# Nanobody recognition of an SCP2 domain

The surface covered by this nanobody, on an SCP2 domain-containing protein from Alphaproteobacteria, is built from helices and loops, with a methionine-bearing patch flanked by charged residues. All structures and binding effects described here were computed rather than measured.

Target sequence: MADLASLVEAIRDRAEALSELGYKVRFDLSDTGEAILLDATGGSVEVGEGTGEADAVLKLSTDTLDKLISGRIGPMMAFSTGRLKVEGSQGVALKLAGLLDKD

Starting nanobody: QVQLVETGGGLVQPGGSLRLSCTASGFTFSKYAMNWVRQAPGKGLEWLSGIDTDGSDIDYADSVKGRFTISRDNAKNTLYLQMNSLQPDDTAVYFCLRERKSDIPLPGGGNAYWGQGTQVTVSS

Predicted complex (target, then binder):
Amino acid sequence: MADLASLVEAIRDRAEALSELGYKVRFDLSDTGEAILLDATGGSVEVGEGTGEADAVLKLSTDTLDKLISGRIGPMMAFSTGRLKVEGSQGVALKLAGLLDKD
Amino acid sequence: QVQLVETGGGLVQPGGSLRLSCTASGFTFSKYAMNWVRQAPGKGLEWLSGIDTDGSDIDYADSVKGRFTISRDNAKNTLYLQMNSLQPDDTAVYFCLRERKSDIPLPGGGNAYWGQGTQVTVSS
């Protein structure tokens, strides 16, 4: 089971790959009510707990996010079962997923 | 090159069973989540089941839950689908699918790798 701090660090560990994203993404953690904001709009990547507007919003549990980041499950399985929901730009979500896969 | 080869399809009567296999090569099978999908004649793709890299996280579509069982043998690079209580509505071409972190199930989405498919026909 992953907590917020470990999820934030896991995303920060991918900052070099995420620098190309060019968008904001918010992760809304459905099991805790917490949110993580990934801001890659400035050519660098800032990741932290927080809310705010984003170009794409991914709604998922902490467990699902951990498994997606680690590659334990893929987004098709998560999306098809309702464990992952995407609001806003689906193209931004796709670009994000592609950048995370570079690891 | 990545290859996925589905086998085990065939003609079966309603209520019957089949076990599908998907043999993988060209990649490290144990590092990828795997899925089964099907396509009935004249219909779109239907996701059936997925299994994580070590087999500990498994999900099913409501349409097959309780009747189908996904499993994997990472030592043999093989994915399985045990299909019980088959009905005519299960008639389709069945595909195994390797999923990447970047593969989002949207039009024009990421690069999923598919097998050639195996035909399952359920008819009296």

Numbering runs sequentially along each chain and follows no antibody scheme. At the start, the binder's CDR2 aspartates paired with target K67, R72 and R83, while its framework W47 lay against target M76 and M77. Its CDR3 covered target G74 to M76 and reached the helix carrying target L94 and D101. This design was the first running best.

1. I51V+D59N was predicted to diminish binding. Binder I51 had only grazed target M77, whereas D59 had rested on target M77 and T81 and formed a salt bridge with R83. The variant could not be placed reliably, leaving the cause unresolved.

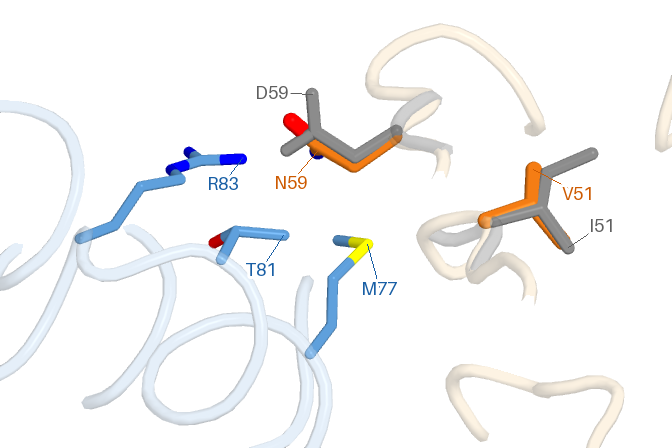
I51V+D59N near target M77, T81 and R83, with old side chains gray, new ones orange and target residues blue. These views use one predicted model apiece and draw its polar contacts as dashes; only those that persist from model to model count as bonds in the text.

2. D103I+P105L left predicted affinity about the same. Neither new CDR3 side chain held a contact, so the proline's packing against target M76 and F79 disappeared, as did the bridge from binder D59 to target R83. These contacts appeared dispensable here.

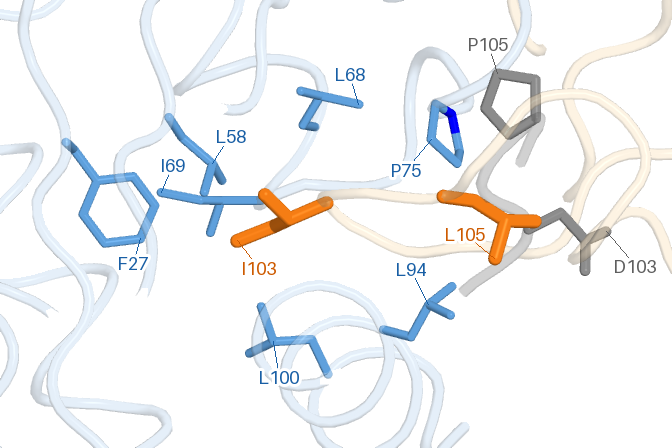
D103I+P105L, with the old binder overlaid on the new pose, near target P75, L94 and L100.

3. With D59S+I104V, the modelled interface held level. Serine gave up the salt bridge to target R83, and valine lost isoleucine's contacts with target P75 and L94. Neither original side chain seemed essential.

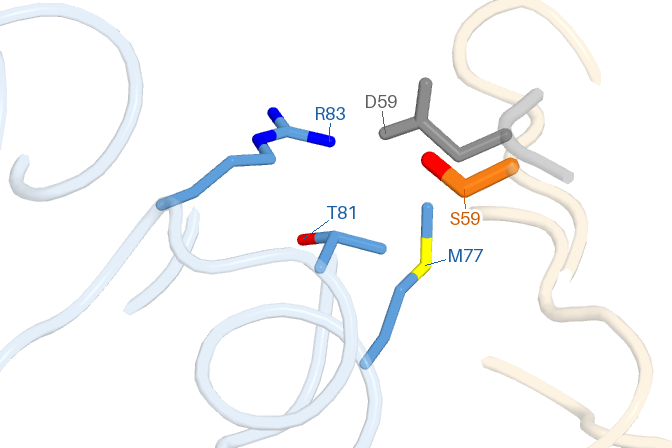
D59S beside target M77, T81 and R83.

4. G50A+S102I was much less likely to bind, by the model. Binder G50 had skimmed target M77, while S102 had lain against target A97 and G98 and hydrogen-bonded to D101. Either replacement might have fitted poorly, but no dependable pose emerged to distinguish them.

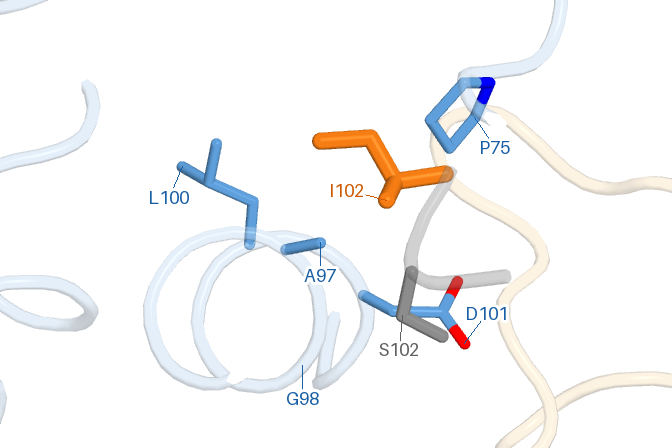
S102I among target A97, G98, L100 and D101.

5. Predicted affinity was far lower for I51V+E99W. In CDR3, E99 had covered target G74 to M76 and accepted a hydrogen bond from the M76 backbone. Tryptophan cannot accept that bond and was probably too bulky, though the variant's placement was uncertain.

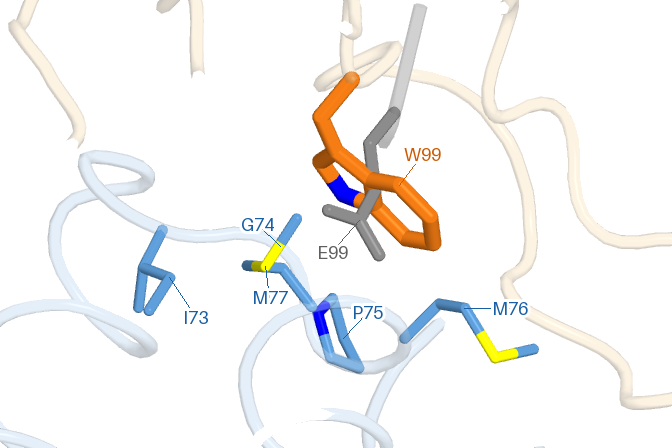
E99W against the target segment from I73 to M77.

6. S102L+G110F made little difference to predicted binding. Leucine exchanged serine's hydrogen bond to target D101 for packing against target L100. Binder F110 and N35 met target M76 as binder P105 left it, so gains and losses may have balanced.

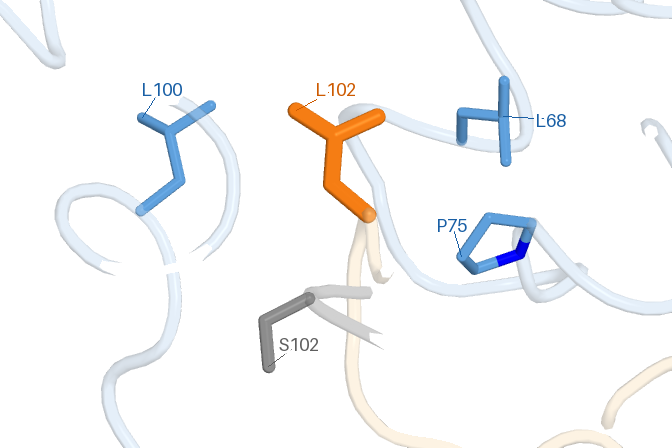
S102L near target L68, P75 and L100, with the old binder overlaid on the new pose.

7. T53N+S102E was far inferior by the score and yielded no reliable pose. Binder T53 had held target R72 through packing and a backbone hydrogen bond. Asparagine may have disturbed this, and glutamate may have been repelled by target D101, formerly serine's partner.

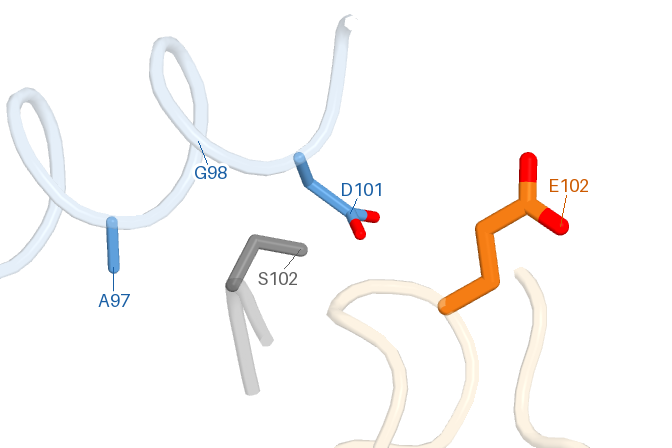
S102E superimposed on the earlier pose, beside target A97, G98 and D101.

8. K101G+S102R was about as likely to bind as the running best, by the model. Glycine removed a positive charge near target R14, but arginine found no lasting partner and binder P105 left target M76 and F79. Relief of repulsion may have offset the lost contacts.

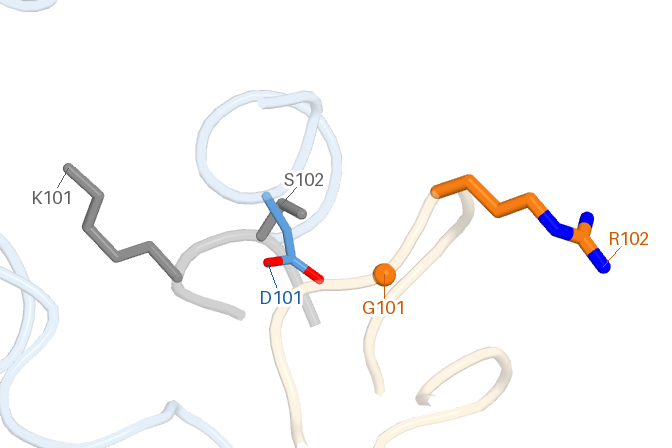
K101G+S102R near target D101, with the old binder overlaid on the new pose.

9. L97I+K101G was predicted to boost binding and became the running best. Isoleucine kept leucine's contact with target M76, now joined by binder N35. Glycine surrendered lysine's contacts with target G71, L100 and D101 but ended its close approach to the like-charged R14. Less repulsion or better packing could explain the gain.

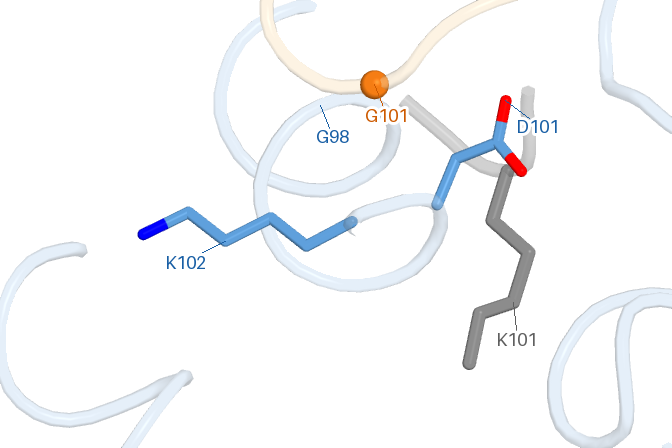
K101G near target G98, D101 and K102, with the old binder overlaid on the new pose.

10. With E99D+I104F, the modelled interface improved greatly, and both changes were carried forward. The shorter acid hydrogen-bonded to the backbone of target M77 as well as M76, probably capping the start of that helix, where exposed amides favor a carboxylate. Phenylalanine lay against target P75 and M76, whereas isoleucine had by then only brushed L94. Either change, or both, could have contributed.

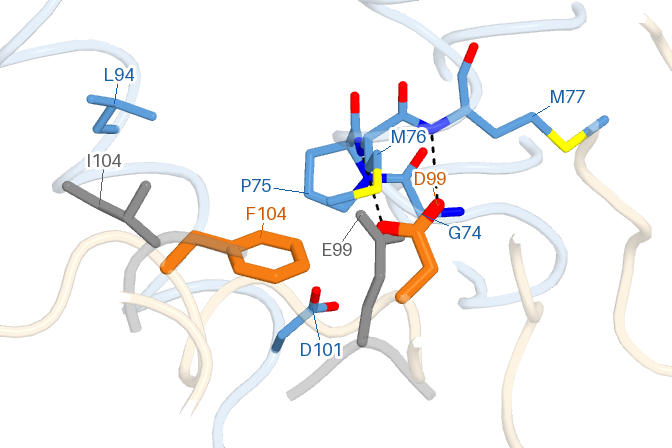
E99D+I104F with target G74, P75, M76, M77 and L94.

11. R100Y+P105M was predicted to diminish binding sharply, and the pose shifted. Binder R100 had leaned on target D101, which tyrosine scarcely reached, while position 105 held no contact before or after. Losing a positive charge beside an acidic surface was a plausible cause.

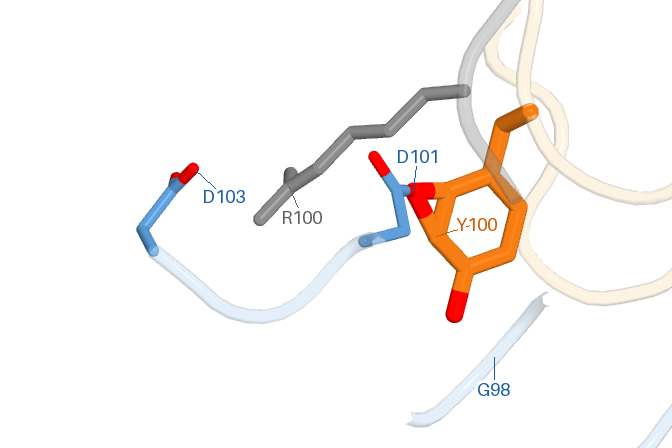
R100Y beside target G98, D101 and D103.

12. For D57R+F104G, predicted affinity was much lower. Binder D57 had bridged target K67 and R83, and F104 had covered target P75 and M76. The nanobody now sat differently, with arginine against target Y23, suggesting that charge reversal, loss of the ring, or both had dislodged it.

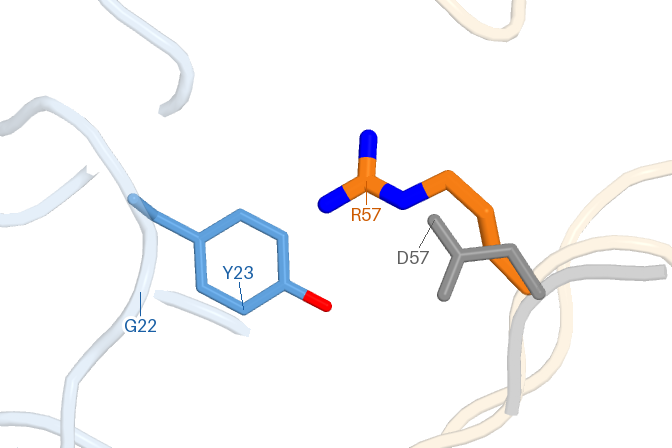
D57R near target G22 and Y23, with the old binder overlaid on the new pose.

13. D59N+G101L was inferior by the score. Asparagine reduced the salt bridge with target R83 to a hydrogen bond. Leucine reached target L68, P75, A97 and L100, but glycine's backbone bond to target D101 vanished and binder F104 left target M76. The added nonpolar contact apparently failed to compensate.

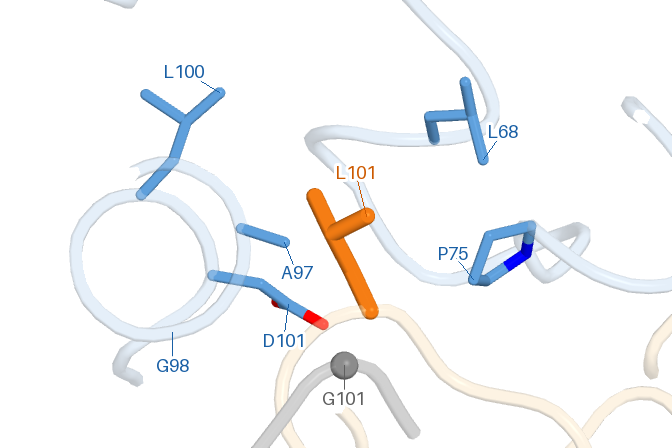
G101L among target L68, P75, A97, L100 and D101.

14. The modelled interface deteriorated markedly with D99E+P105V. Glutamate bonded to the backbone of target G74 and M76 instead of M76 and M77. Valine gained contact with target M76 while binder F104 lost it. Despite extra packing elsewhere, the longer acid probably spoiled the local geometry.

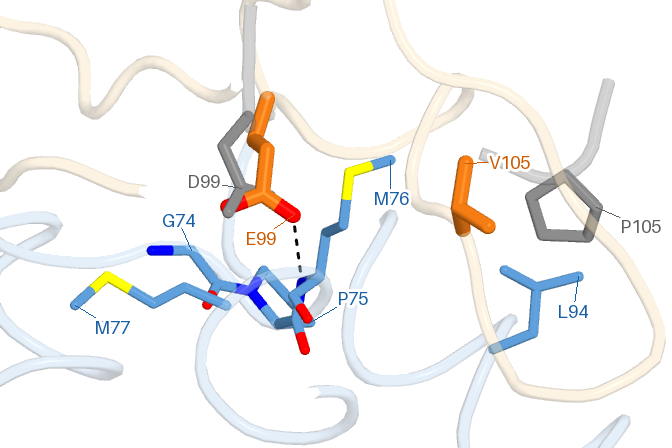
D99E+P105V with target G74, P75, M76 and M77.

15. S56D+D99F was far less likely to bind, by the model, which found no convincing pose. Binder S56 had hydrogen-bonded to target R72, a partner that aspartate could in principle suit. Suspicion therefore fell on phenylalanine, whose ring could not bond to the target M76 and M77 amides.

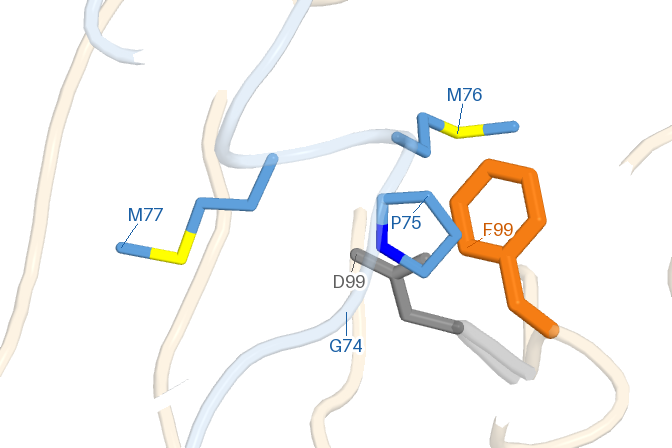
D99F superimposed on the earlier pose, beside target G74 to M77.

16. D52Y+G101E gave much lower predicted affinity and no trustworthy placement. Tyrosine removed a CDR2 salt bridge to target R72, and glutamate put an acid where glycine had bonded to target D101. Either could have upset the charge match.

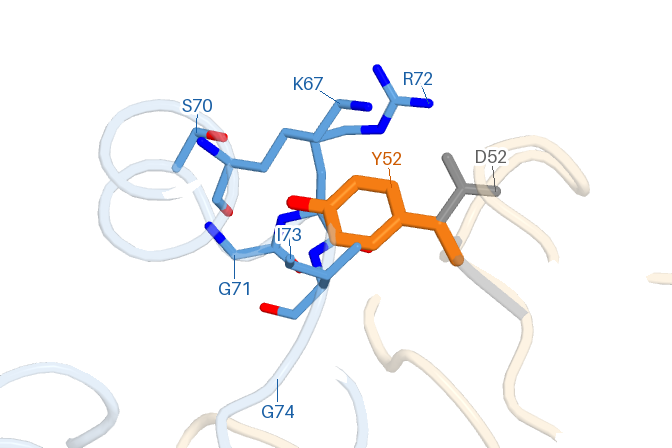
D52Y superimposed on the earlier pose, near target K67, R72 and I73.

17. I58M+R100N was greatly inferior by the score. Binder position 58 stayed marginal to target M77 and R83, while asparagine retained little of arginine's contact with target D101. Binder G101 also lost its bond to that aspartate, and F104 left target M76, pointing toward position 100 as the likelier cause.

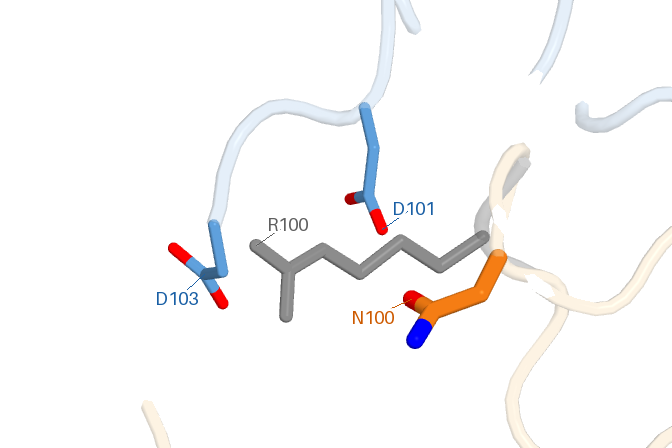
R100N beside target D101 and D103.

18. Predicted affinity was higher with T53V+R100K, which became the running best. Valine preserved threonine's packing and backbone bond with target R72. Where arginine had simply rested against target D101, lysine bonded to its backbone and formed salt bridges with target D101 and D103. That pairing may have helped, although the changes were not tested separately.

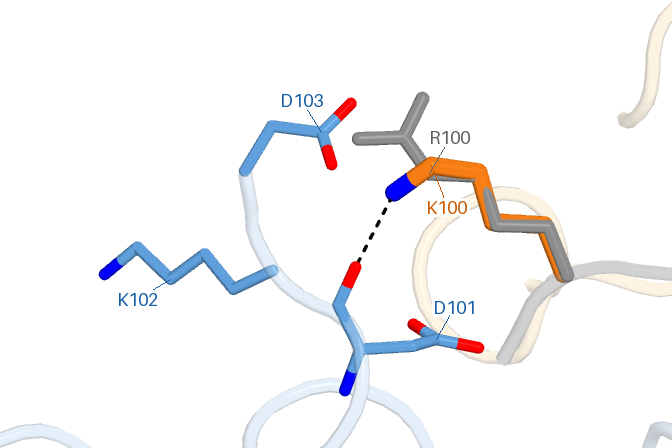
R100K with target D101, K102 and D103.

19. D52N+D99E was predicted to diminish binding severely, and no pose was well supported. Asparagine removed the charge paired with target R72, while glutamate lengthened the acid facing the target M76 and M77 backbone. Even conservative changes seemed poorly tolerated at one or both sites.

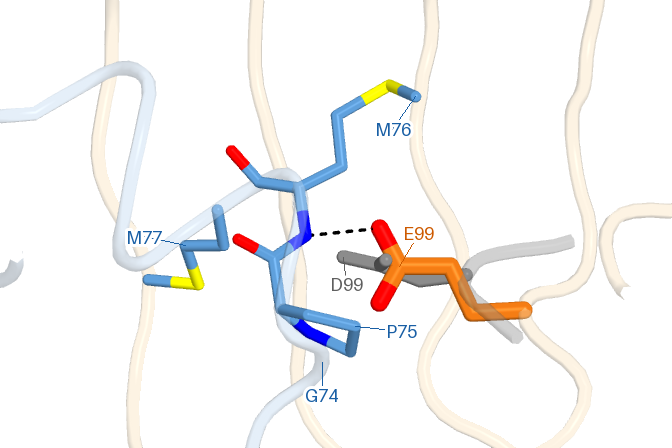
D99E beside target G74, P75, M76 and M77.

The best design overall was variant 18, carrying T53V+L97I+E99D+R100K+K101G+I104F. It was far superior to the start by the score, and its interface was modelled with confidence.

Final nanobody: QVQLVETGGGLVQPGGSLRLSCTASGFTFSKYAMNWVRQAPGKGLEWLSGIDVDGSDIDYADSVKGRFTISRDNAKNTLYLQMNSLQPDDTAVYFCIRDKGSDFPLPGGGNAYWGQGTQVTVSS

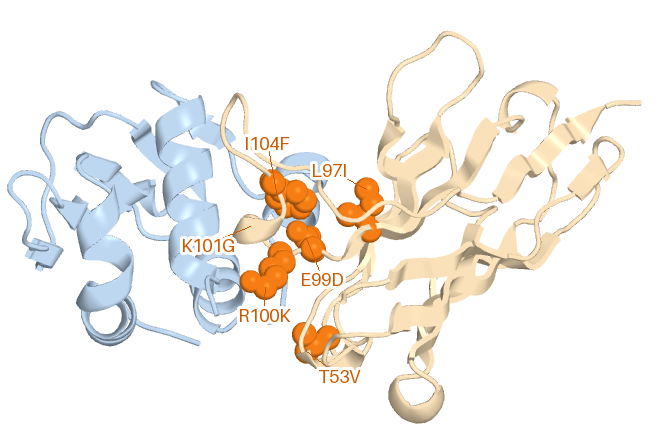
The final complex, with the target pale blue, the binder pale orange and side chains that differ from the start as orange spheres.

For this target, the predictions favored a nonpolar center between oppositely charged flanks. At the center, binder W47, I97 and F104 surrounded target M76, while a short acid at binder position 99 engaged the target M76 and M77 backbone. On one flank, binder D52, D54 and D57 met target R72, K67 and R83, with D59 apparently less critical. On the other, binder K100 paired with target D101 and D103, and glycine suited binder position 101.

The predictions disfavored variants with a longer or aromatic residue at binder position 99, a neutral one at 100, leucine or glutamate at 101, or loss of the acid at 52 or 57. Because the changes came in pairs, each of these preferences remains an inference.